Mutating a nanobody against a Roseobacteraceae protein

The target is an NADH:ubiquinone oxidoreductase intermediate-associated protein 30 domain-containing protein from Roseobacteraceae.

Target sequence: MGLAARRASFAVKARTAMQIDFQTPDDWRFISDQVMGGVSTGGVDFHGTGGRHFATLVGDVSTENNGGFIQIRRDVDGLPAGATAMVLTVRGNGAAYKVHLRTRQSERPWHYFAASFDAPAEWTDITLPLADFAPNKDHLQAPVRPTEVRSIGIVAYGADYHANLDIAGIVLR

Starting nanobody, numbered sequentially along the chain: EVQLVESGGGVVQPGGSLRLSCVASRIIYRDDLMAWYRQTPGNQRDWLATIDYDGYAFYADSVKGRFTVSRDNAKNTVYLQMNSLRPEDTALYYCRDGWTQYWGQGTLVTVSS

All structures and binding outcomes here are computed predictions, not measurements.

The first candidate changes D to E at positions 31 and 54. Binder D31 in CDR1 rests against target R102, near the like-charged D75, and binder D54 in CDR2 forms a salt bridge with target R108. Swap in both glutamates and predicted binding weakens, so the starting design remains the parent sequence. The model cannot place this variant reliably. Charge is conserved, so side-chain length may matter at either site.

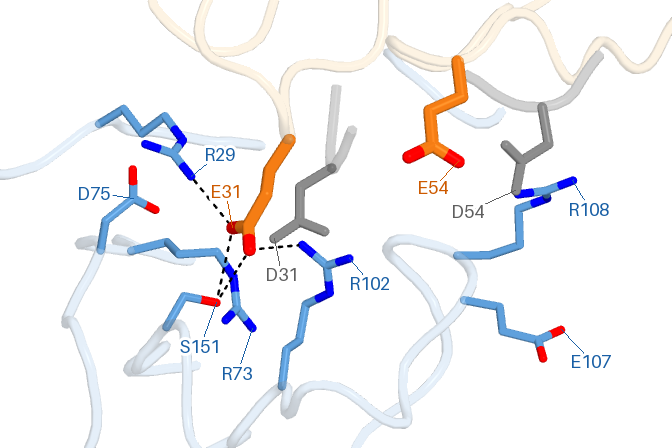
D to E at positions 31 and 54 near target D75, R102 and R108, with old side chains gray, new ones orange and target residues blue. The close-ups each come from a single predicted structure, whose polar contacts are dashed; the discussion ignores those that don't recur across predictions.

Next come D to W at position 54 and G to D at position 98. Binder D54 pairs with target R108, while G98 in CDR3 grazes target F30, I31 and V35. For this pair, the model expects binding to fall sharply, and both are dropped. No dependable structure emerges. Losing a salt bridge and putting charge beside nonpolar residues are both plausible costs.

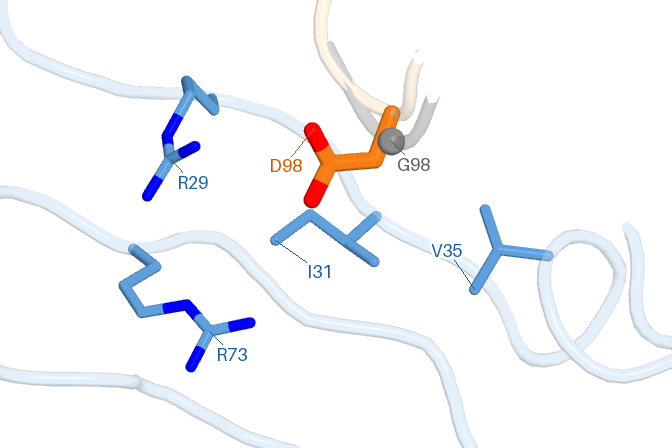
G to D at position 98, with target R29, I31 and V35.

Another candidate combines L to I at position 33 with F to H at position 58. Binder L33 in CDR1 lies against target V35, M36 and P109, and F58 in CDR2 against target M36 and W110. The binder bearing both is predicted to engage far less tightly than the parent sequence, which stays. Its placement is uncertain, but either isoleucine's early branching or histidine's polarity could disturb this hydrophobic patch.

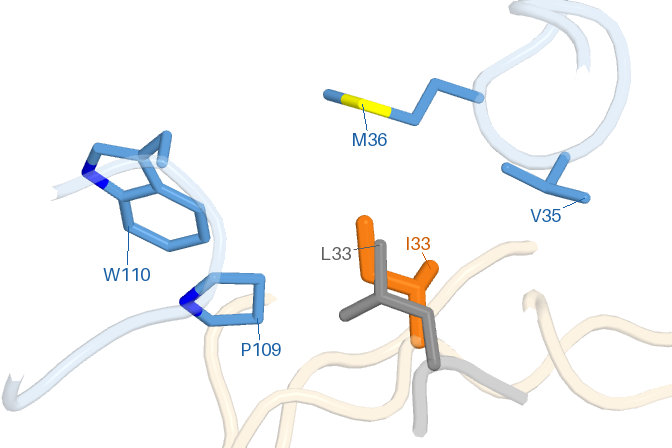
L to I at position 33, with target V35, M36, P109 and W110.

D to V at position 52 replaces a CDR2 aspartate that forms a salt bridge with target R108. Versus the parent sequence, this variant is probably the stronger binder, and it becomes the new parent. V52 nestles against target P109 and W110. Nonpolar contact with those rings seems worth more than the charge pair, perhaps because binder D54 still partners the arginine.

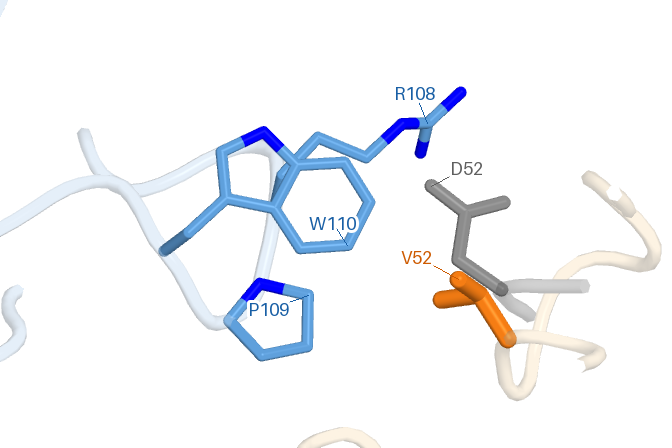
D to V at position 52, with target R108, P109 and W110.

Y to S at position 56 removes a CDR2 ring that leans on target R108 and W110. With serine swapped in, the binder ends up much weaker in the model, and tyrosine stays. The predicted complex is unreliable, though serine is presumably too small to cover those broad side chains.

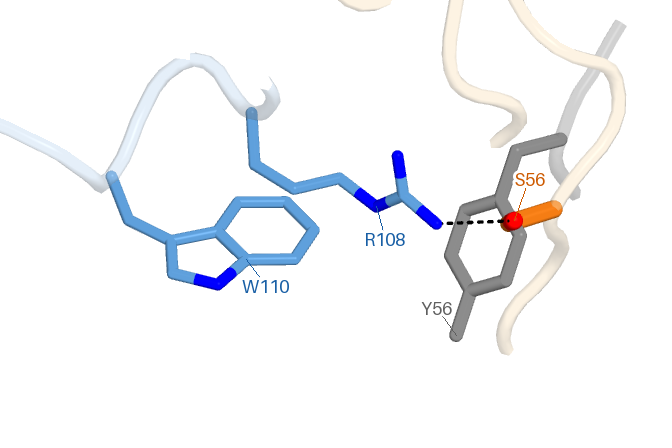
Y to S at position 56, with target R108 and W110.

D to M at position 54 alters the binder's remaining salt-bridge partner for target R108. The model expects binding to drop steeply, so the mutation is discarded. There is no trustworthy structure to inspect, but this single change suggests that the arginine needs an acidic partner here.

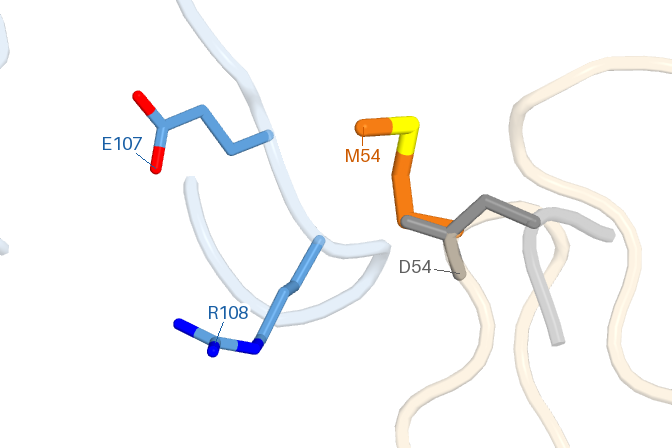
D to M at position 54, with target E107 and R108.

The next candidate pairs L to M at position 33 with W to Y at position 99. Binder L33 contacts target V35, M36 and P109, and W99 in CDR3 contacts target W28 and R29. This binder is predicted to engage far more tightly than the parent sequence, and both mutations carry forward. M33 keeps leucine's contacts and also reaches target W110, while Y99 sits against target R29 and I31.

Elsewhere, binder D31 takes over from binder D32 in a salt bridge with target R29, meets target P109 and loses a backbone hydrogen bond to target R73. Binder R96 settles against target Q34. Flexible methionine may fill the hydrophobic patch better, and the smaller ring may let the loops resettle, but their contributions cannot be separated.

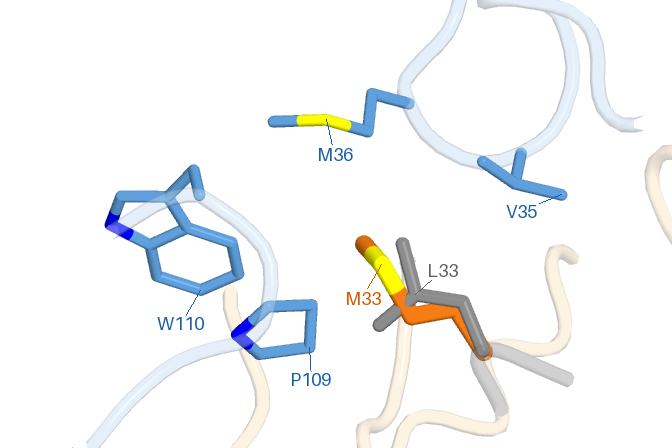
L to M at position 33, with target V35, M36, P109 and W110.

D to Y at position 97 changes a CDR3 residue that only brushes target V35. Against the parent sequence, this variant is probably a much weaker binder, and it is set aside. Y97 makes no more contact than aspartate does. Binder D31 loses target P109, Y99 loses target I31, and D32 regains target R29, suggesting that the ring displaces nearby loops.

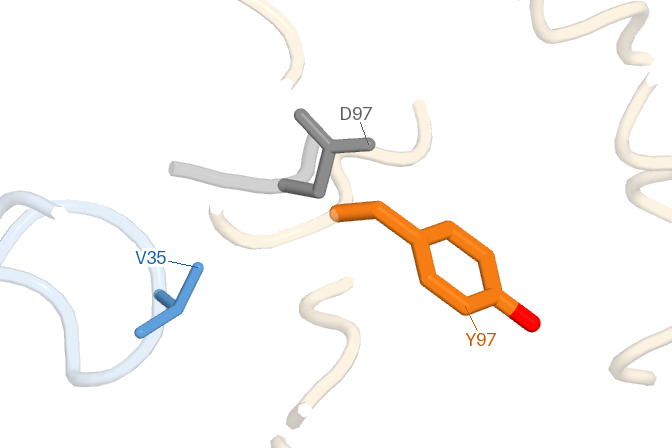
D to Y at position 97, with target V35.

Y to G at position 56 strips away the side chain covering target R108 and W110. Put glycine in and the modelled binder ends up far weaker, so the parent sequence stands. G56 has no lasting target contact. Binder Y99 gains a hydrogen bond to target R29, while R96 loses its packing with target Q34. Together with the serine result, this points to a need for a large side chain.

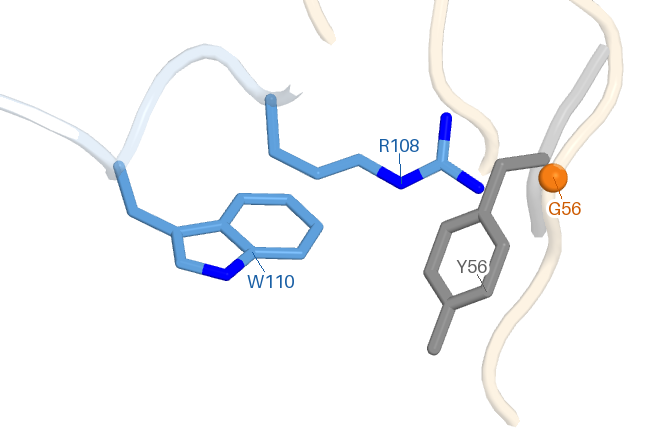
Y to G at position 56, with target R108 and W110.

R to K at position 96 changes a CDR3 arginine that lies against target Q34 and hydrogen bonds to it. For lysine, the model expects binding to rise, and this candidate becomes the parent sequence. K96 hardly reaches target Q34, while binder Q101 now contacts target T41. The slimmer side chain may let CDR3 settle, though the contacts do not clearly explain the gain.

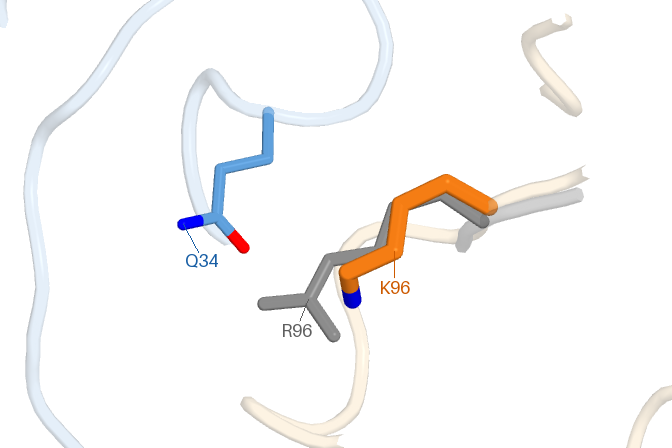
R to K at position 96, with target Q34.

V to M at position 52 comes with T to F at position 100. Binder V52 sits against target P109 and W110, and T100 in CDR3 skims target Q34. The binder bearing both is predicted to hold on far less tightly, and neither is kept. The model finds no convincing arrangement, and either larger residue could be crowding the interface.

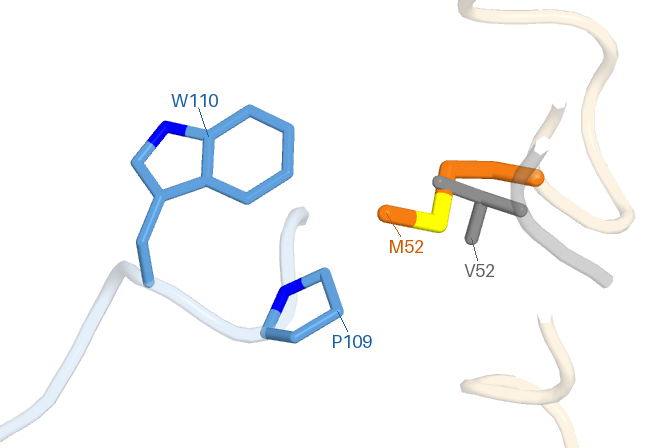
V to M at position 52, with target P109 and W110.

D to F at position 31 replaces the binder residue that pairs with target R29 and touches P109. Compared with the parent sequence, this variant probably binds much more weakly, and aspartate stays. F31 contacts target R102, S106, P109 and S151 and makes a backbone hydrogen bond to R73. Binder D32 picks up target R29 and Q101 bonds to the backbone of target G42, but Y99 loses target I31. A ring in this largely polar area apparently does not repay the rearrangement.

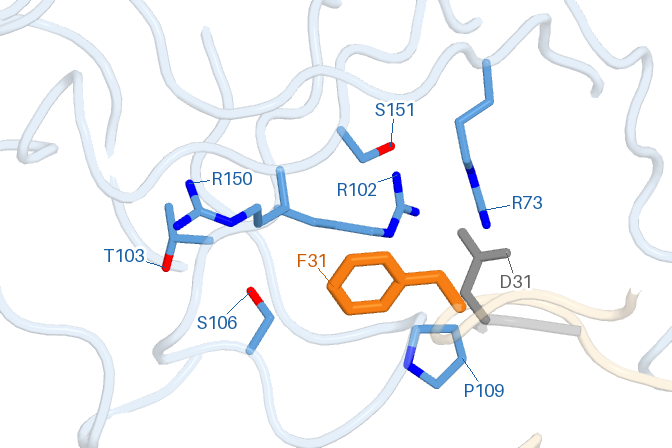
D to F at position 31, with target R73, R102, S106, P109 and S151.

G to F at position 98 adds a side chain where the binder's backbone hydrogen bonds to that of target S32. Swap it in and predicted binding is far weaker, so glycine stays. F98 rests on target Q34 and V35, but the backbone bond goes, binder Y29 loses target R29, and M33 loses target M36 and W110. Close backbone pairing probably leaves little room, which would also fit the earlier aspartate candidate.

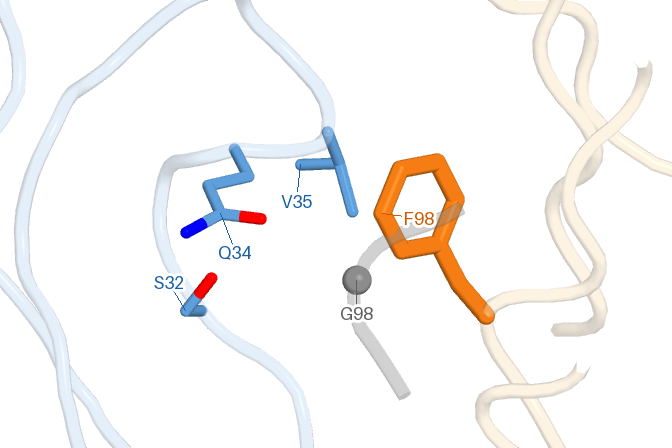
G to F at position 98, with target S32, Q34 and V35.

Y to D at position 29 is combined with D to G at position 54. Binder Y29 in CDR1 lies against target R29, and D54 pairs with target R108. The model expects a large fall in binding, and both are dropped. Binder D29 forms a salt bridge with target R29 but sits near the like-charged D75, while G54 holds no stable contact. Binder D31 loses target P109, G98 loses its backbone bond, and Q101 shifts from target T41 to F30. Repulsion and the missing R108 bridge may both contribute.

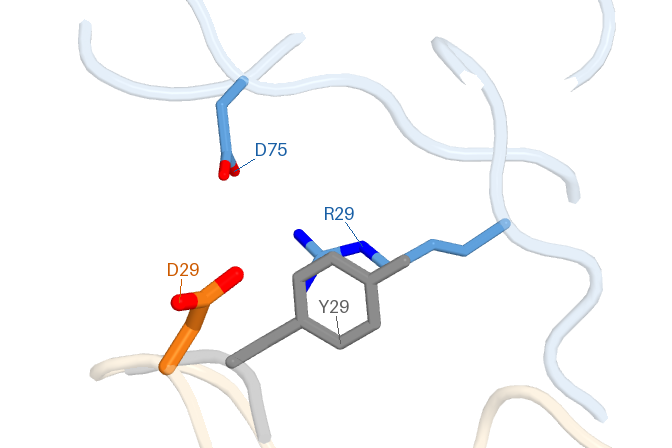
Y to D at position 29, with target R29 and D75.

V to A at position 52 trims the side chain touching target P109 and W110. The binder bearing alanine is predicted to engage less tightly than the parent sequence, so valine stays. A52 makes no persistent contact and is probably too short to reach the rings.

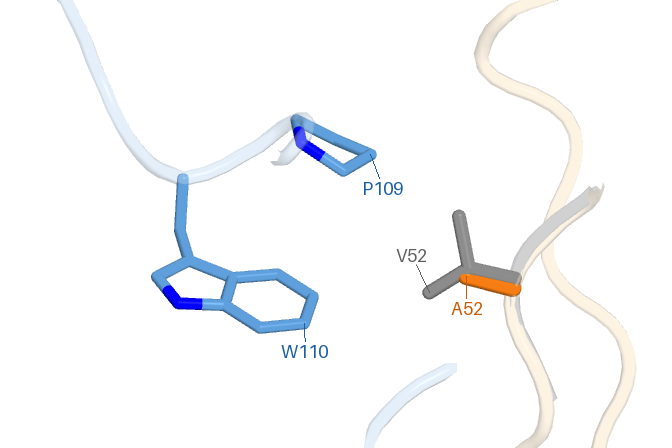
V to A at position 52, with target P109 and W110.

The best design carries L to M at position 33, D to V at 52, R to K at 96 and W to Y at 99. It is predicted to bind far better than the start, with a confidently modelled interface.

Final sequence: EVQLVESGGGVVQPGGSLRLSCVASRIIYRDDMMAWYRQTPGNQRDWLATIVYDGYAFYADSVKGRFTVSRDNAKNTVYLQMNSLRPEDTALYYCKDGYTQYWGQGTLVTVSS

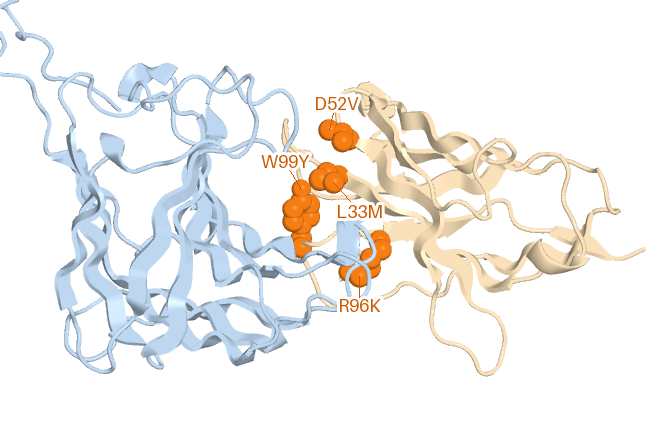
The whole final complex, with the target pale blue, the binder pale orange and side chains that differ from the start as orange spheres.

The predictions favor nonpolar cover over target V35, M36, P109 and W110, supplied by binder M33, a compact V52 and the rings of W47, Y56 and F58. They favor aspartates at binder positions 54 and 31, facing target R108 and R29. In CDR3 they favor lysine over arginine at 96 and glycine at 98 for backbone pairing with target S32, with Y99 lying against target I31. Binder Y37 and T50, never varied, hydrogen bond to the target backbone between Q34 and G37. The predictions argue against shrinking binder positions 52 or 56, removing the acid at 54, and placing aromatic bulk at 31, 97 or 98, even where it creates new contacts.